Biochemist: The target is an S-protein homolog from Lamiales, with this sequence: MKTLTQNLLLTIALLLTMLITSDANGTLQLADKETVVVKNDIPGENITIHCYSSEDDLGMHTLSYAASFTWNFHMNIGWSTKFYCDLITKHGSGNYGVFDKRLEEQCDDYCLWLI

The starting nanobody is: QVQLQESGGGLVQAGGSLRLSCAASERISSLLDVGWFRQGPGKEREFAAAIFIITGSTYYADSVKGRFTISRDNDKNTVYLQMNSLKPDDTAVYYCAAMKPSYYSNPFDPGLYDYWGQGTQVTVSS

The predicted pose of the binder on its target:
């Protein structure tokens, strides 16, 4: 369990840093829409995700290979919006922070997580 | 409303090559997956290839892997399917399809693609 959880975390962190989009032109948007995508890139395996914030429960979703789950939102007034996902695989389970204001600075408006 | 237009189909001898193009009416950077599906005579529409636009990751049906290559040109808003070593069994109408981000997406499932081109005929003679 501990080893699988660390491998998943390392995979997520490495792939997030690849998402500096070429369309980031410095235009300021005061009410930015944020997008998070979670994608299963494990061949031959299903994963189950349950993503949520303090205000929203996005439900349970099973992702087959290459399937993705995507949602949009606007940051709350206090810039404190955070999302978490419970991730369940045949090798184990874990809970991961997939969005907060620090992560938004790295992925701009479009945060992708490859599992 | 994304509009897709295929081109590049035609008649080719077995062993030959064709390159299909799919031009999109808006920036392909706004799309999640762009795929190619094909429907042969008397057959159901089947997956051939797809590209995940965010990363450029590609997916292929086993029947075309190693012979077909999907690629994109963001500047031209175009996705390509390079088809090499063509076989008579590759004869089909080839459709370009695209989807925008939504709660659930799967590049292999034609039912999840919201936008479709009109199709282009590829005929491979023996």
């Amino acid at each position: 369990m501990k080893t699988l959880t660390q491998n998943l975390l390392l995979t997520i962190a490495l792939l997030l840093t690849m998402l500096i989009t070429s369309d980031a032109n410095g235009t300021l948007q005061l009410a930015d829409k944020e997008t998070v995508v979670v994608k299963n890139d494990i061949p031959g395996e299903n994963i189950t995700i349950h993503c949520y914030s303090s205000e929203d429960d996005l439900g349970m979703h099973t992702l087959s290979y290459a399937a993705s789950f995507t949602w949009n939102f606007h940051m709350n007034i206090g810039w404190s919006t955070k999302f978490y996902c419970d991730l369940i695989t045949k090798h184990g389970s874990g809970n991961y922070g997939v969005f907060d204001k620090r992560l938004e600075e790295q992925c701009d408006d479009y945060c992708l997580w490859l599992i | 409303q994304v509009q897709l237009q295929e081109s590049g189909g035609g008649l080719v001898q077995a062993g030959g090559s064709l390159r299909l193009s799919c031009a999109a009416s808006e920036r392909i950077s706004s799309l999640l997956d762009v795929g190619w599906f094909r429907q042969g005579p008397g057959k159901e529409r089947e997956f051939a290839a797809a590209i995940f636009i965010i990363t450029g990751s590609t997916y292929y049906a086993d029947s075309v892997k190693g012979r077909f290559t999907i690629s994109r040109d963001n500047d031209k808003n175009t996705v390509y399917l390079q088809m090499n070593s063509l076989k008579p069994d590759d004869t089909a109408v080839y459709y370009c399809a695209a989807m925008k981000p939504s709660y659930y997406s799967n590049p292999f499932d034609p039912g999840l693609y919201d936008y479709w081109g009109q199709g282009t005929q590829v005929t491979v003679s023996s």

Structural biologist: Every structure here, and every gain, loss or lack of effect, is computed rather than measured.

Biochemist: Numbering each chain sequentially, what does p.Tyr59Arg in the binder's CDR2 do?

Structural biologist: Tyr59 rests against target Tyr65 and Ala66. The change is expected to reduce affinity sharply. No reliable binding pose emerges, perhaps because arginine brings a positive charge near target Lys39.

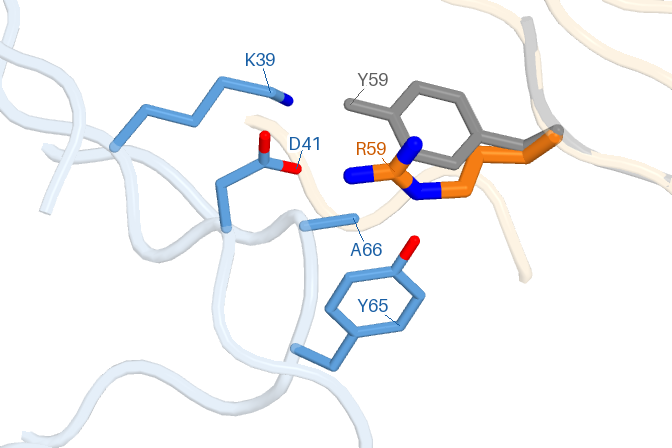
Binder p.Tyr59Arg overlaid on the earlier pose, with the old side chain gray, the new one orange, and target Lys39, Asp41, Tyr65 and Ala66 blue. The close-ups each come from a single predicted structure, whose polar contacts are dashed; only those that persist from model to model count as bonds in the text.

Biochemist: What about p.Ile53Met in the same loop?

Structural biologist: Ile53 has no lasting contact with the target, yet predicted binding is greatly reduced. The nanobody's placement becomes uncertain, which the contacts don't explain.

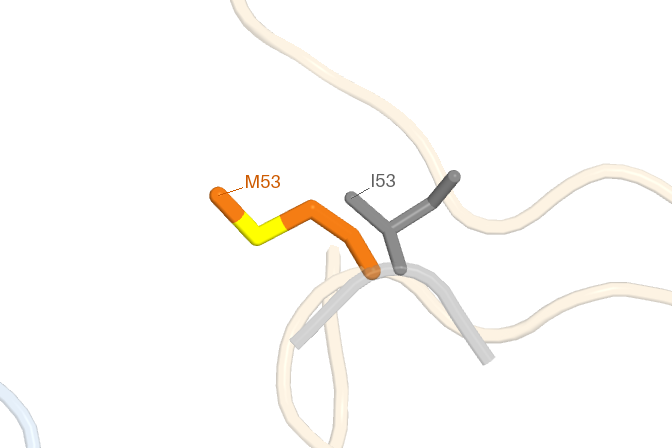
Binder p.Ile53Met on the earlier pose, with no target residue close enough to draw.

Biochemist: And p.Tyr103Leu/p.Phe108Leu in CDR3?

Structural biologist: Tyr103 lies against target Phe69 and Trp71 and shares a backbone hydrogen bond with Thr70, while binder Phe108 meets target Tyr65. Predicted binding is strongly reduced, with no dependable pose. Leucine may be a poor substitute for a flat aromatic ring, though either change could be responsible.

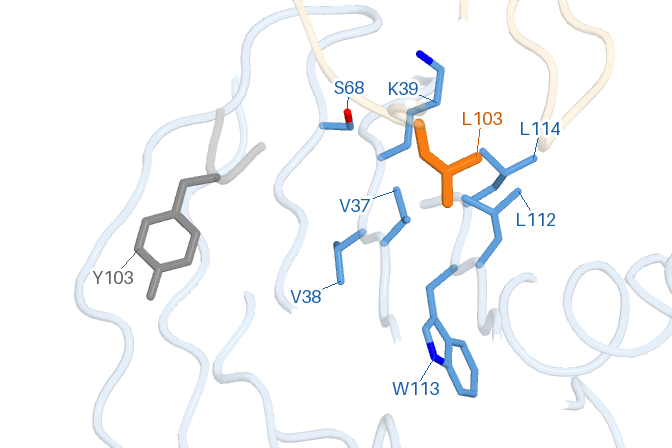
Binder p.Tyr103Leu on the earlier pose, with target residues including Val37, Lys39, Ser68 and Leu112.

Biochemist: How does p.Lys100Arg fare?

Structural biologist: Lys100, in CDR3, makes no consistent target contact. Arginine is expected to reduce affinity greatly, and the pose is unresolved. The charge is preserved, and the contacts offer no explanation.

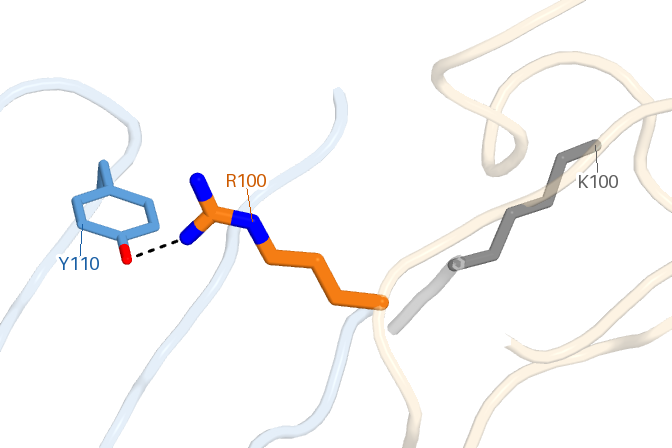
Binder p.Lys100Arg with target Tyr110.

Biochemist: What happens with p.Pro110Glu?

Structural biologist: The binder's Pro110, also in CDR3, has no regular partner on the target. Predicted binding is much reduced, and no convincing complex forms. Proline restricts the backbone, so it may help shape the loop.

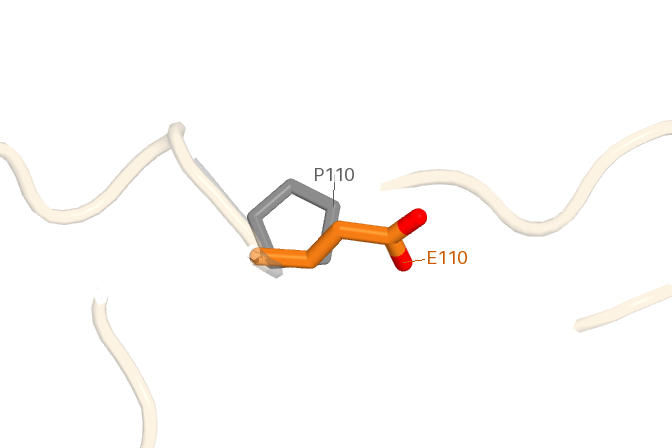
Binder p.Pro110Glu on the earlier pose, with no target residue within drawing range.

Biochemist: What comes of pairing p.Tyr59Glu/p.Tyr104Glu?

Structural biologist: Tyr59 touches target Tyr65 and Ala66, and CDR3's Tyr104 touches target Leu63 and Ala67. Predicted binding is essentially unchanged, so the starting design remains the current lead. Glu59 contacts and hydrogen-bonds to target Tyr65, and Glu104 does likewise with target His61, while binder Tyr103 loses target Trp71. The new polar bonds may offset the lost packing, but neither change is tested alone.

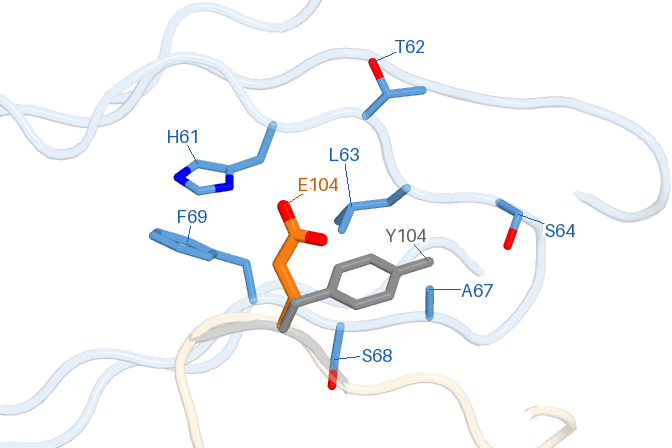
Binder p.Tyr104Glu with target residues including His61, Leu63, Ser64 and Ala67.

Biochemist: And p.Tyr104Trp?

Structural biologist: This replaces the same ring against target Leu63 and Ala67, and is expected to reduce affinity severely. There is no trustworthy pose. Since glutamate is tolerated in the previous round, tryptophan's bulk may be the difficulty.

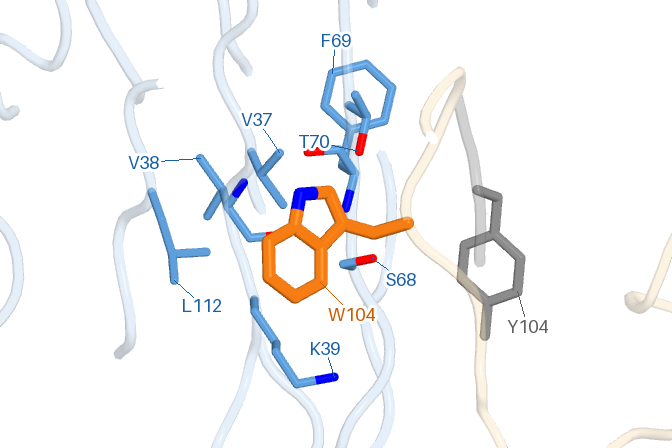
Binder p.Tyr104Trp on the earlier pose, with target residues including Val37, Ser68, Phe69 and Thr70.

Biochemist: What does p.Ser105Asp do next door?

Structural biologist: Ser105 hydrogen-bonds, backbone to backbone, with Ser68 in a target strand. Predicted binding is greatly reduced, leaving the pose in doubt. A larger, charged side chain may not fit where the backbones approach so closely.

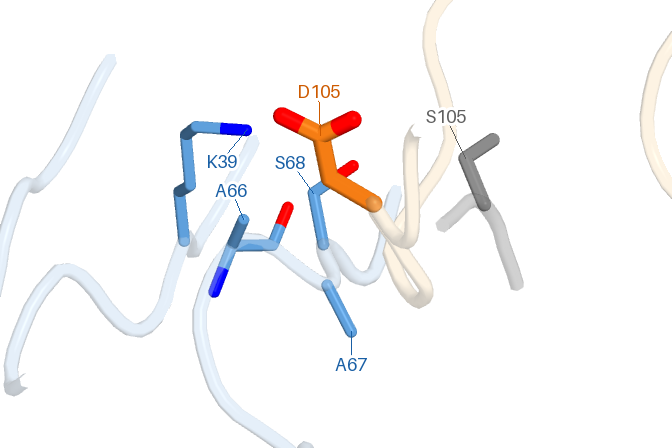
Binder p.Ser105Asp on the earlier pose, with target Lys39, Ala66, Ala67 and Ser68.

Biochemist: How about p.Ser29Asp/p.Ile54Leu?

Structural biologist: Ser29 in CDR1 lacks a stable contact, whereas Ile54 in CDR2 sits against target Tyr110 and Leu112. The pair is expected to reduce affinity steeply, and the nanobody cannot be placed reliably. That hydrophobic patch might prefer isoleucine's branching, but the added charge could also be responsible.

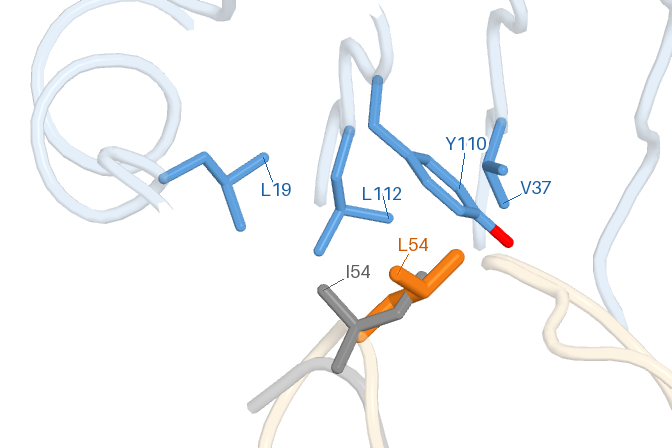
Binder p.Ile54Leu on the earlier pose, with target Leu19, Val37, Tyr110 and Leu112.

Biochemist: What follows from p.Pro107His?

Structural biologist: Pro107 in CDR3 nestles against target Ala66. With histidine, predicted binding is far reduced and no clear pose appears. A compact, rigid ring probably suits this spot better than a larger polar one.

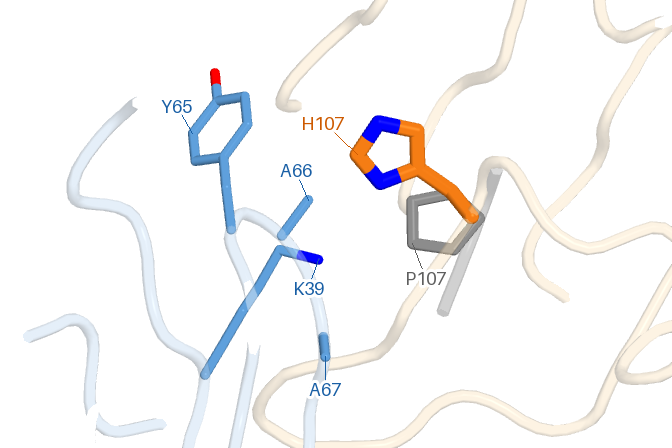
Binder p.Pro107His on the earlier pose, with target Lys39, Tyr65, Ala66 and Ala67.

Biochemist: And the round with p.Leu31Phe/p.Ser57Thr?

Structural biologist: Neither Leu31 in CDR1 nor Ser57 in CDR2 consistently touches the target. Together the changes are expected to enhance affinity, and this becomes the current lead. The new residues make no stable target contact either. They might support the loops' conformations, but neither can be credited separately.

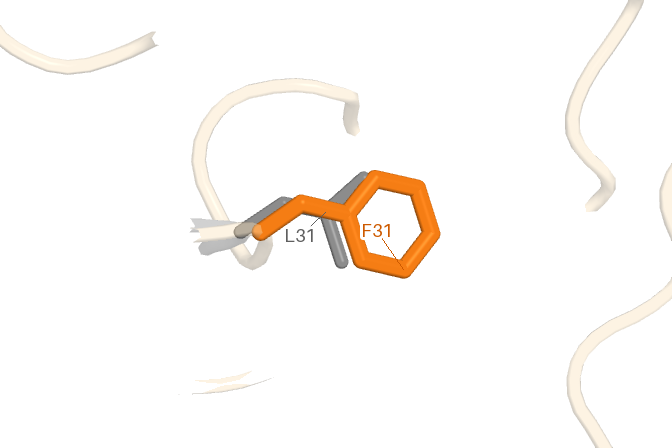
Binder p.Leu31Phe, with no target residue near enough to show.

Biochemist: On that background, what does p.Pro110Glu do?

Structural biologist: Binder Pro110 still has no persistent target contact. Predicted binding is reduced, so proline stays. Glu110 gains no partner, while binder Ile54 loses target Leu112 and binder Pro101 loses its contact with target Thr70. That again suggests a role in loop shape.

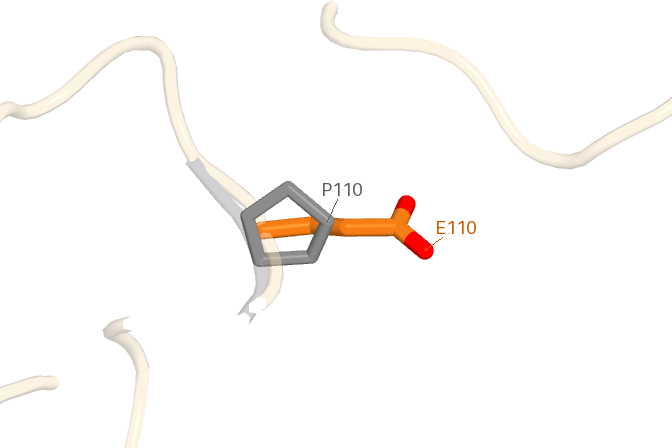
Binder p.Pro110Glu, with no target residue close enough to appear.

Biochemist: What about p.Met99Gln?

Structural biologist: Met99, early in CDR3, makes no sustained contact with the target. Predicted binding is improved, and the change joins the current lead. Gln99 makes none either, so direct contacts don't explain the gain. A polar side chain may better suit the loop's base.

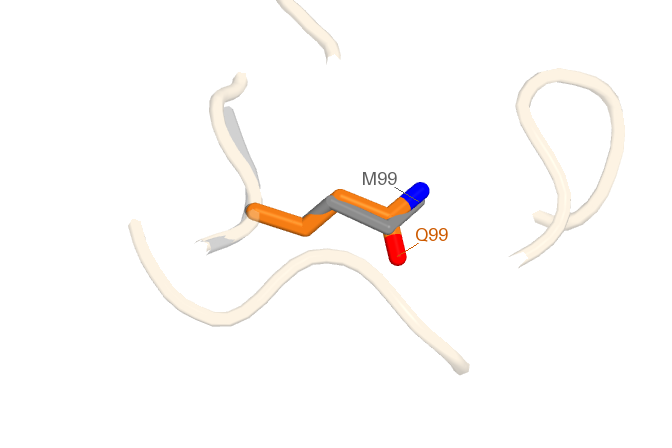
Binder p.Met99Gln, with no target residue in drawing range.

Biochemist: How does p.Pro101Phe compare?

Structural biologist: In the current lead, CDR3's Pro101 lies against target Thr70 and Tyr110. The change is expected to reduce affinity and is dropped. Phe101 keeps both partners and also reaches target Thr35 and Val37, but losing proline's rigidity may cost more than the extra packing provides.

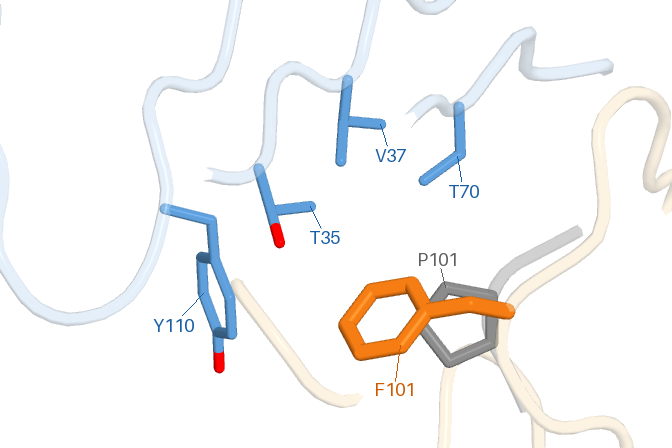
Binder p.Pro101Phe with target Thr35, Val37, Thr70 and Tyr110.

Biochemist: And p.Phe52Tyr?

Structural biologist: Phe52 in CDR2 presses against target Lys39 and Leu112. Predicted binding is sharply reduced. The pose shifts, and Tyr52 retains only Lys39. Binder Ile54 loses target Leu112, binder Pro101 loses target Tyr110, and binder Tyr59 loses the hydrogen bond it has acquired with target Lys39. The added hydroxyl probably fits poorly in this nonpolar contact.

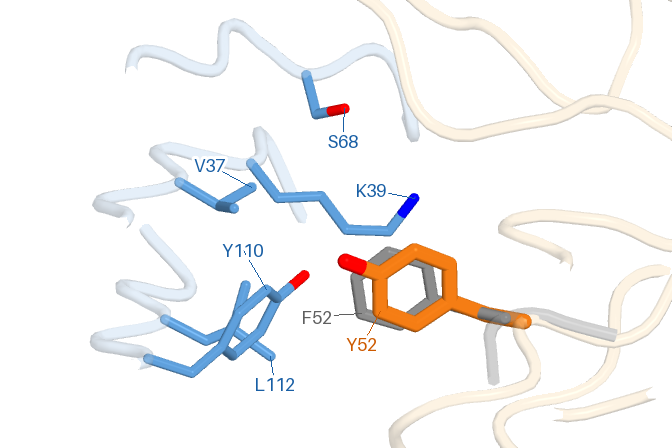
Binder p.Phe52Tyr with target Val37, Lys39, Ser68, Tyr110 and Leu112.

Biochemist: What is the effect of p.Ser30Leu/p.Phe108Val?

Structural biologist: Ser30 in CDR1 only grazes target Tyr110, while Phe108 now covers target Tyr65 and Ala66. The pair is expected to reduce affinity greatly, and yields no credible pose. Both rounds that remove the Phe108 ring fare badly, suggesting it matters, although each includes another change.

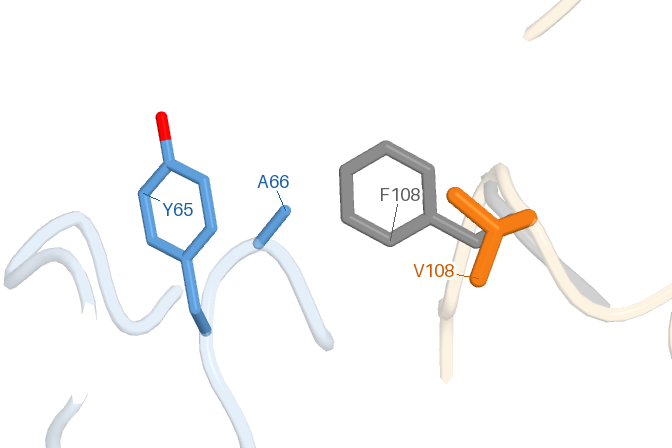
Binder p.Phe108Val on the earlier pose, with target Tyr65 and Ala66.

Biochemist: Which design comes out best overall?

Structural biologist: The one carrying p.Leu31Phe/p.Ser57Thr/p.Met99Gln. Its predicted binding is greatly improved over the start, and its interface is modelled with moderate confidence.

Its sequence is: QVQLQESGGGLVQAGGSLRLSCAASERISSFLDVGWFRQGPGKEREFAAAIFIITGTTYYADSVKGRFTISRDNDKNTVYLQMNSLKPDDTAVYYCAAQKPSYYSNPFDPGLYDYWGQGTQVTVSS

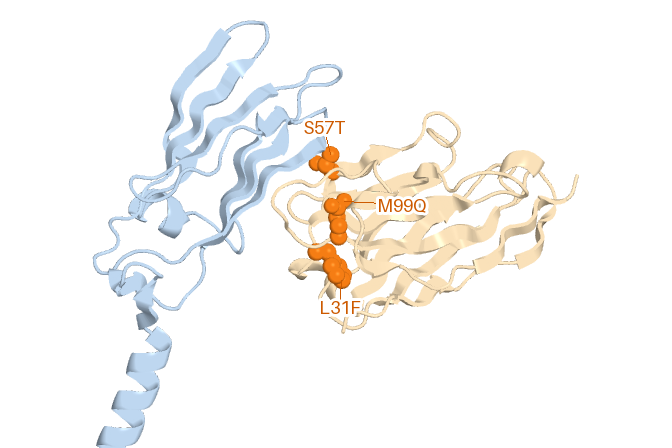
The whole final complex, with the target pale blue, the binder pale orange and the side chains changed by p.Leu31Phe/p.Ser57Thr/p.Met99Gln as orange spheres.

Biochemist: So what does this target want from a binder?

Structural biologist: The predictions favor a CDR3 that pairs with a target strand, through backbone hydrogen bonds from binder Tyr103 and Ser105 to target Thr70 and Ser68. Around these, they favor aromatic rings, with Tyr103 on target Phe69, Tyr104 on target Leu63 and Ala67, and Phe108 on target Tyr65 and Ala66. Binder Tyr104 and Asn106 add hydrogen bonds to target Ser64. A small serine at binder position 105 and prolines at 101, 107 and 110 appear to preserve the fit.

In CDR2, they favor nonpolar Phe52 and Ile54 against target Leu112, and Tyr59 hydrogen-bonded to target Lys39. Glutamates at binder positions 59 and 104 are tolerated together, without benefit.

The binder changes to avoid include arginine at 59, a hydroxyl on the ring at 52, extra bulk at 104 or 105, and loss of those prolines. Even mild substitutions at Ile53 and Lys100 are disfavored. The predicted gains come from keeping the contacting residues and changing others that make no stable contact, namely Phe31 with Thr57, and Gln99.